Edits to an antibody Fv against LSm6

The target is the U6 snRNA-associated Sm-like protein LSm6 from Saccharomycetales.

Target sequence: MDTEEQKKTTNSVANYLSGITSSPVIVKLNNGFEYHGILSSIDGFMNIVLEKCSEQVGSKVVKNYNELFLRGNNVMYISQA

Starting Fv, with the heavy chain (HC) and light chain (LC) each numbered sequentially: VH: QVQLQESGPGLVKPSETLSLTCTVSGFSDTFYWIHWVRQAPGKGLEWLGVINDEGETLYNTPFTSRLTISVDTSKNQFSLKLSSVTAADTAVYYCARAELMRLLHWGQGTLVTVSS VL: EIVLTQSPDFQSVTPKEKVTITCRASQSVSTVLHWYQQKPDQSPKLLIKHASVLLSGIPSRFSGSGSGTDFTLTINSLEAEDAATYYCQQNLNGDYTFGQGTKLEIK

Every structure and outcome here is a computed prediction, and nothing has been measured.

The model says HC Leu100 to Arg, in CDR-H3, greatly weakens the interface relative to the starting design. The leucine rests against target Val49, Glu67 and Phe69, while the mutant cannot be placed reliably on the target. Glu67 might look like a partner for arginine, but the valine and phenylalanine probably make this spot too greasy for a charge.

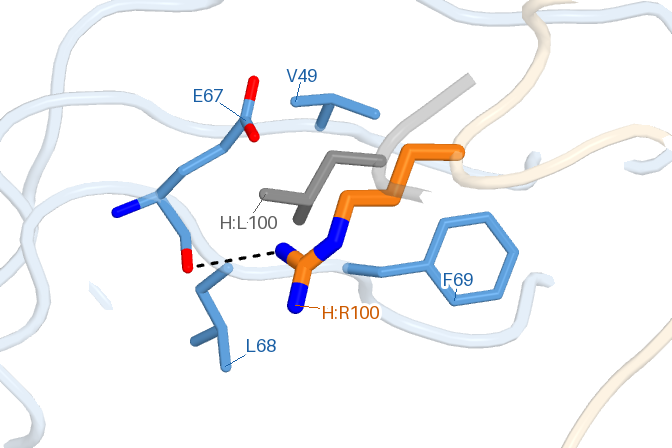
HC Leu100 to Arg near target Val49, Glu67 and Phe69, with the old side chain gray, the new one orange and target residues blue. These views use one predicted model apiece and draw its polar contacts as dashes; some don't hold up in repeat predictions, and the text doesn't count them.

If HC Met101 to Ile is engineered into CDR-H3, the target is predicted to find the Fv a much looser partner. Methionine lies across target strand residues Ser41 to Asp43 and Asn47 to Val49. With isoleucine, no dependable binding mode emerges. Both are hydrophobic, so shape is the likely problem: isoleucine branches right beside the backbone, where methionine is slim.

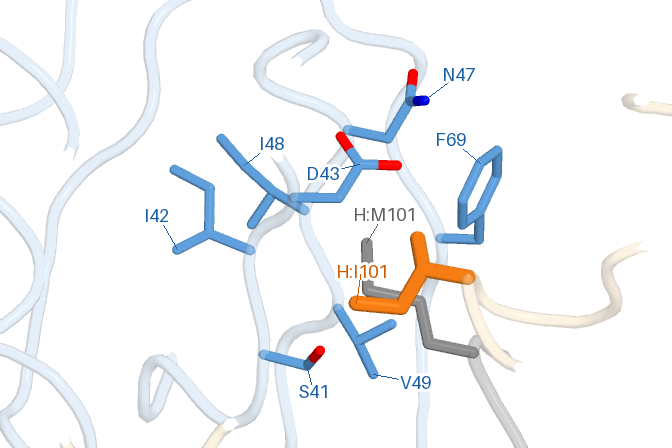
HC Met101 to Ile among target Ser41, Ile42, Asp43, Asn47 and Val49.

Taken alone, the HC Leu100 to Glu mutant is expected to bind far less tightly than the running best, which is still the starting design. The model is unsure where it sits. An acid replacing the leucine beside target Val49 and Phe69 could be repelled by target Glu67, but since both charges fare badly, lost hydrophobic contact is the simpler reading.

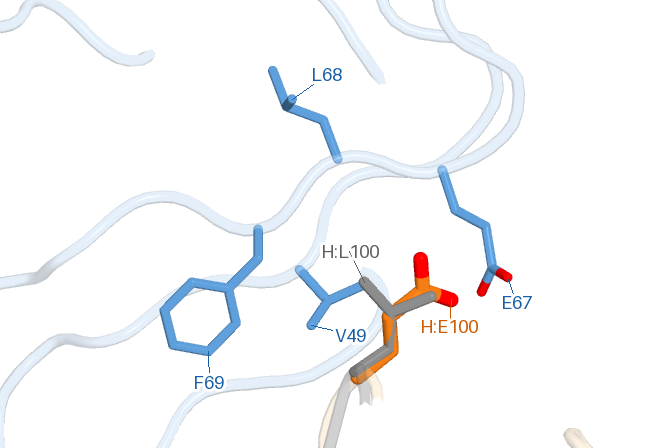
HC Leu100 to Glu, laid onto the earlier design's pose, with target Val49, Glu67 and Phe69.

According to the model, LC Asn91 to Tyr in CDR-L3 weakens the interface. Asparagine only grazes target Ser41 and Ile42, and the mutant gives no trustworthy complex to inspect. There may simply be too little room for an aromatic ring, since a light contact need not mean an empty pocket.

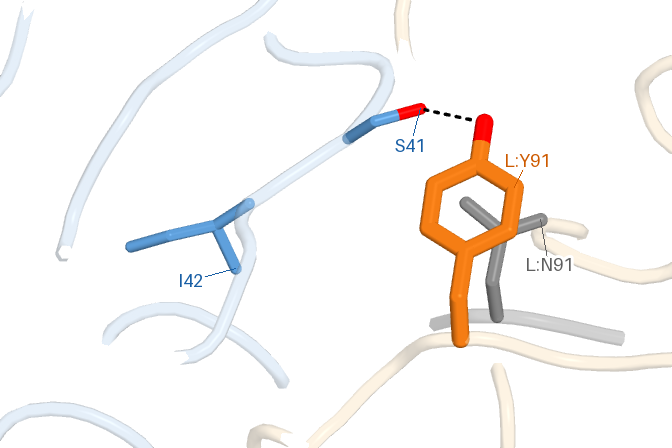
LC Asn91 to Tyr beside target Ser41 and Ile42.

Put HC Glu54 to Leu into CDR-H2, and the predicted result is a much looser partner for the target. Glutamate forms a salt bridge with Arg71 in a target loop. Leucine cannot pair with that charge, which plausibly explains why the model no longer settles on a clear arrangement.

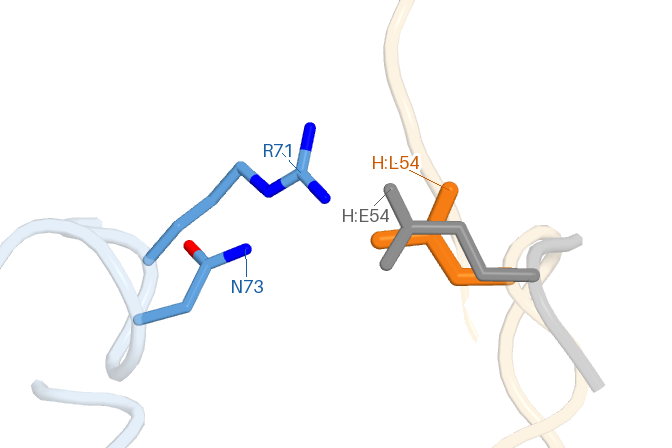
HC Glu54 to Leu, overlaid on the earlier design's pose, with target Arg71 and Asn73.

On its own, HC Arg102 to Gly in CDR-H3 gives far weaker predicted binding than the running best. The edit removes a salt bridge to target Glu67, and the Fv's placement becomes uncertain. Glycine may also loosen the loop that presents HC Leu100 and Met101, and this mutant cannot separate those effects.

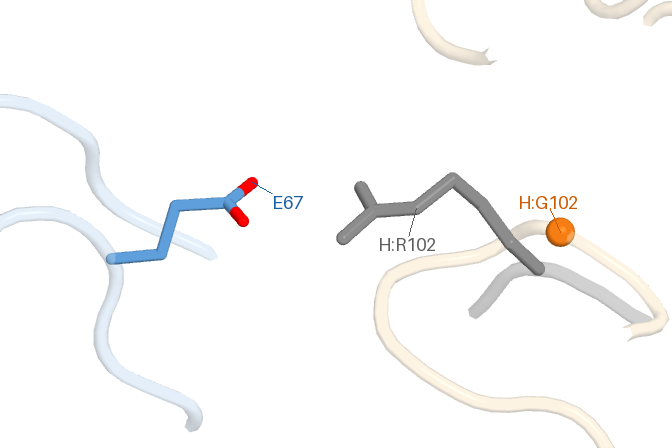
HC Arg102 to Gly, laid onto the earlier design's pose, with target Glu67.

The model says HC Met101 to Leu strengthens the interface, so this mutant becomes the running best. Leucine keeps methionine's contacts with target Ser41, Ile42, Asp43, Asn47 and Val49, and trades target Ile48 for Phe69. Elsewhere, HC Glu54 gains a hydrogen bond to target Asn73. Leucine branches one carbon farther out than isoleucine and is less flexible than methionine, so it may fill the site without crowding the backbone.

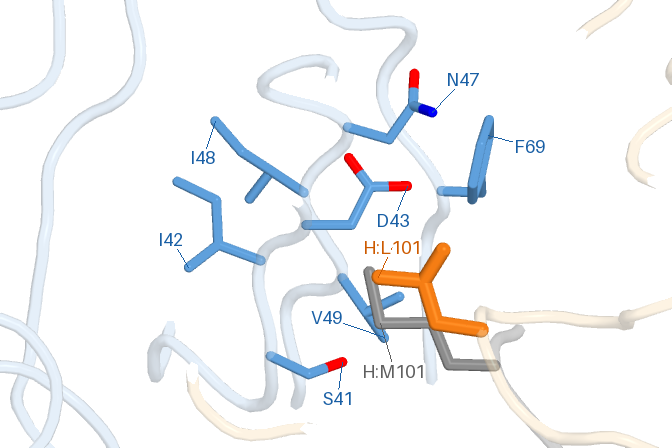
HC Met101 to Leu among target Ser41, Asp43, Asn47, Ile48, Val49 and Phe69.

If LC Val32 to Leu is added in CDR-L1, the target is expected to find a looser partner than the new running best. Valine skims target Thr21, Ser40 and Ser41, whereas leucine presses against Thr21 and Ser41. Meanwhile LC His50 switches its hydrogen bond from target Ser40 to Ser41, and HC Leu58 loses target Gly44. The extra bulk seems to nudge the Fv out of a better fit.

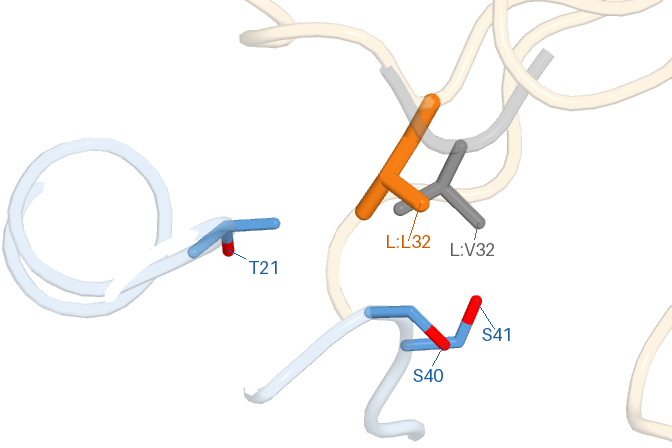
LC Val32 to Leu near target Thr21, Ser40 and Ser41.

Taken alone, the CDR-H2 mutant HC Leu58 to Trp is predicted to bind less tightly than the running best. Leucine covers target loop residues Gly44 and Phe45. Tryptophan keeps Phe45 and reaches target Lys7, but gives up Gly44. HC Val50 also comes off target Phe45, and LC Ser30 loses its hydrogen bond to target Ser22, suggesting that the large ring disturbs more than it adds.

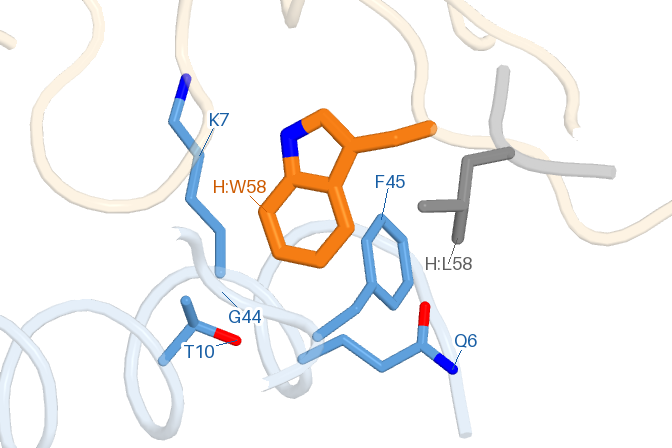
HC Leu58 to Trp with target Lys7, Gly44 and Phe45.

In the model, HC Asn52 to Ile in CDR-H2 weakens the interface. Asparagine just brushes target Phe45, and isoleucine makes fuller contact with it. However, HC Trp33 and Val50 both lose that ring, and HC Leu58 loses target Gly44. The new side chain appears to gain its contact at its neighbours' expense.

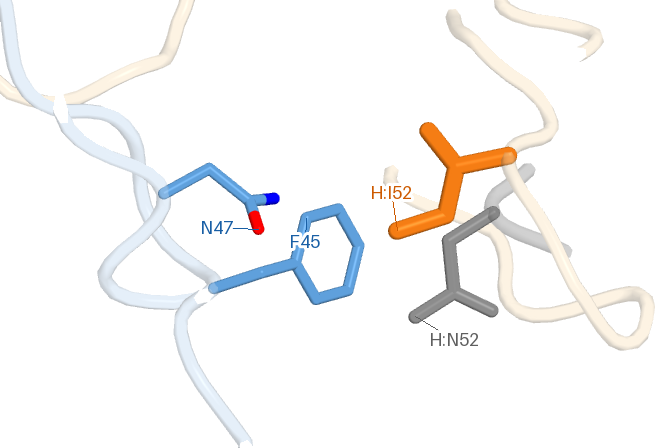
HC Asn52 to Ile beside target Phe45 and Asn47.

With LC Gln27 to Met built into CDR-L1, the target is predicted to find the Fv a tighter partner, and the edit joins HC Leu101 in the running best. Glutamine has no lasting contact with the target, while methionine lightly touches Asn15 on a target helix. LC Ser30 also gains a hydrogen bond to the backbone of target Thr21. A less polar side chain may help this loop settle, though the direct contact is too faint to explain much.

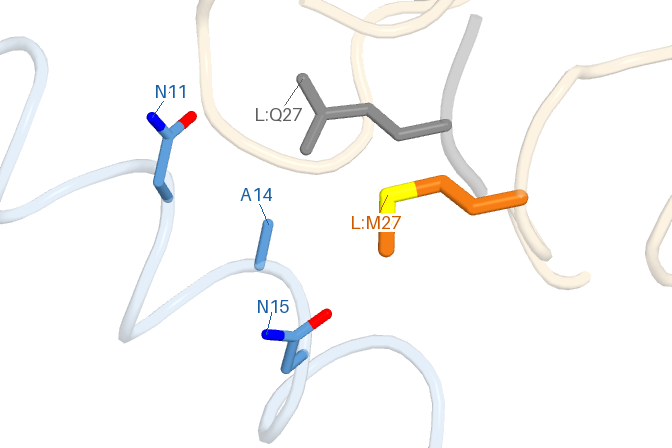
LC Gln27 to Met near target Asn11, Ala14 and Asn15.

By itself, HC Asn52 to Thr is expected to leave binding far weaker than in the running best. Like isoleucine, threonine sits more fully against target Phe45 than asparagine does, and HC Leu58 again loses target Gly44. LC Ser30 and Asn93 pick up target Ser18 and Leu17 respectively, but LC Ser30 drops its bond to the target Thr21 backbone. This suggests a shift across the interface, although the contacts do not account for the size of the loss.

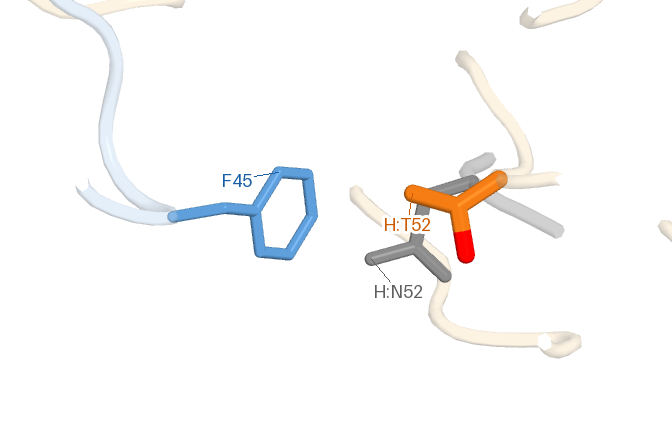
HC Asn52 to Thr next to target Phe45.

The model says LC Ser28 to Gln, in CDR-L1, weakens the interface. Either side chain makes only glancing contact with target Ser18. The visible difference is that LC Ser30 loses its hydrogen bond to the backbone of target Thr21, so the longer residue may unsettle the loop while adding nothing itself.

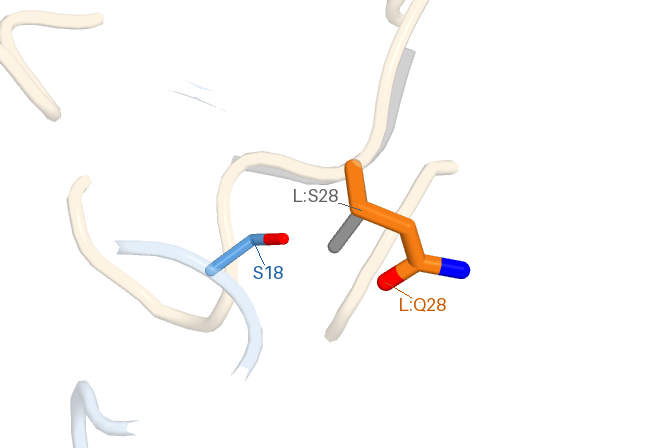
LC Ser28 to Gln beside target Ser18.

If HC Asn52 to Leu goes into the binder, the prediction is a much looser partner for the target. Asparagine's light touch on target Phe45 gives way to a complex too uncertain to interpret. With isoleucine, threonine and leucine all losing ground, asparagine's flat, polar amide may be helping to organize CDR-H2 around that ring.

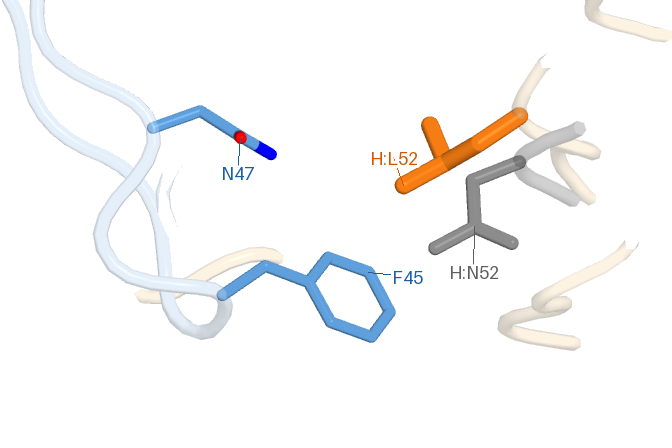
HC Asn52 to Leu with target Phe45 and Asn47.

Taken alone, the CDR-L3 mutant LC Asp95 to Ser is predicted to bind about as tightly as the running best, and it is not carried forward. Aspartate only just reaches target Thr10, and serine makes no consistent contact. The charge at this peripheral position seems to matter little.

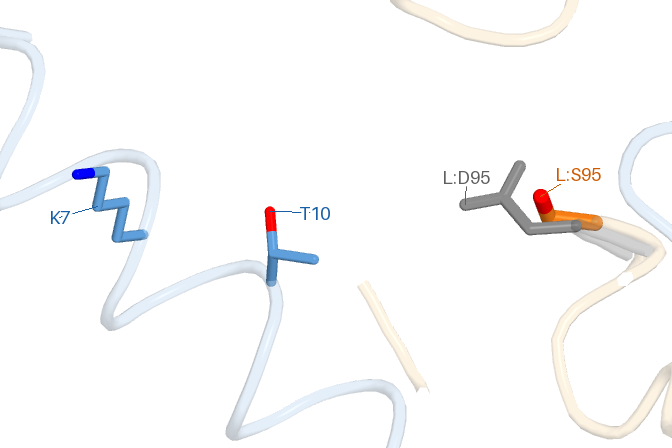
LC Asp95 to Ser near target Lys7 and Thr10.

The model says HC Trp33 to Gln, in CDR-H1, greatly strengthens the interface, and the edit is added to the running best. Tryptophan lies against target Phe45, Asn47, Phe69 and Arg71. Glutamine exchanges that packing for a hydrogen bond to target Asp43. A likely reason is that this aspartate, partly covered by HC Leu101, benefits from a well-placed donor when it loses access to water. Removing the bulky ring may also relieve crowding.

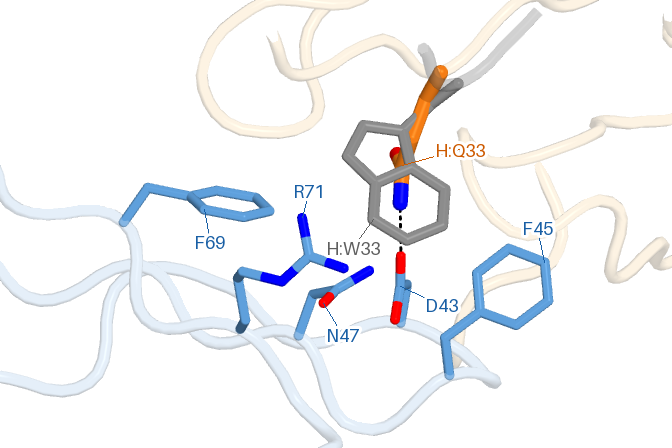
HC Trp33 to Gln among target Asp43, Phe45, Asn47, Phe69 and Arg71.

Engineer LC Leu92 to Lys into CDR-L3, and the target is expected to find a looser partner, so leucine stays. It sits on target helix residues Ala14, Leu17 and Ser18, whereas lysine lies against target Thr21. LC Asn93 gains a hydrogen bond to target Ser18, but LC Ser30 loses both its packing and its backbone bond with target Thr21, and HC Leu101 loses target Asn47. The charge probably suits this partly nonpolar helix face poorly.

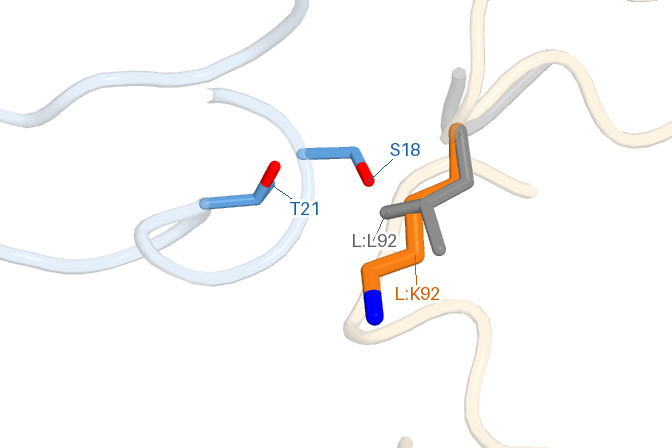
LC Leu92 to Lys, with the old binder laid onto the new pose, near target Ser18 and Thr21.

The best design overall carries HC Met101 to Leu, LC Gln27 to Met and HC Trp33 to Gln. It is predicted to bind far better than the start, and its interface is modelled with confidence.

Final sequence: VH: QVQLQESGPGLVKPSETLSLTCTVSGFSDTFYQIHWVRQAPGKGLEWLGVINDEGETLYNTPFTSRLTISVDTSKNQFSLKLSSVTAADTAVYYCARAELLRLLHWGQGTLVTVSS VL: EIVLTQSPDFQSVTPKEKVTITCRASMSVSTVLHWYQQKPDQSPKLLIKHASVLLSGIPSRFSGSGSGTDFTLTINSLEAEDAATYYCQQNLNGDYTFGQGTKLEIK

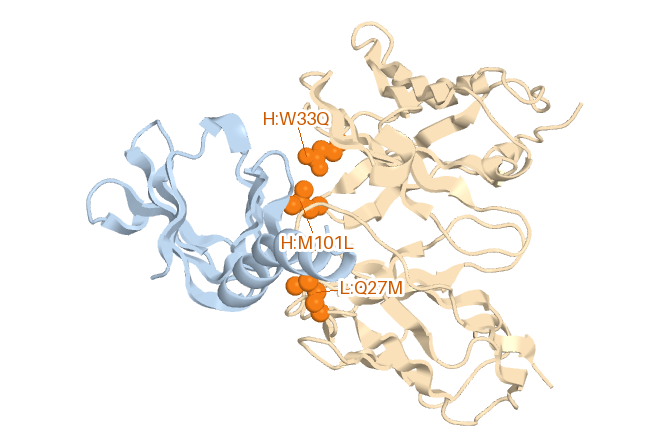
The whole final complex, with the target pale blue, the binder pale orange and the side chains that differ from the start as orange spheres.

For this target, the predictions favor a hydrophobic centre with well-matched polar partners around it. Leucines at HC 100 and 101 cover the target's strands around Val49 and Phe69, and glutamine at HC 33 hydrogen-bonds to target Asp43. Flanking them, an acid at HC 54 engages target Arg71 and Asn73, and arginine at HC 102 pairs with target Glu67. HC Asp53 and LC Lys49 also form salt bridges, to target Arg71 and Glu67 respectively, though no mutant tests them. Around target Phe45, the preferred residues are asparagine at HC 52 and leucine at HC 58.

On the light chain, the predictions favor nonpolar side chains along the target helix: in the final model LC Met27 rests on target Ala14 and Asn15, and LC Leu92 on target Ala14, Leu17 and Ser18. They also favor preserving the hydrogen bonds from LC Ser30 to target Thr21 and Ser22, and from LC His50 to target Ser40.

They argue against charge at HC 100, lysine at LC 92, isoleucine at HC 101, removing the salt bridges at HC 54 or 102, less polar replacements at HC 52, and extra bulk at HC 58 or LC 28, 32 and 91. Several edits that add local contact still lower predicted binding, so judge each one by what its neighbours lose as well.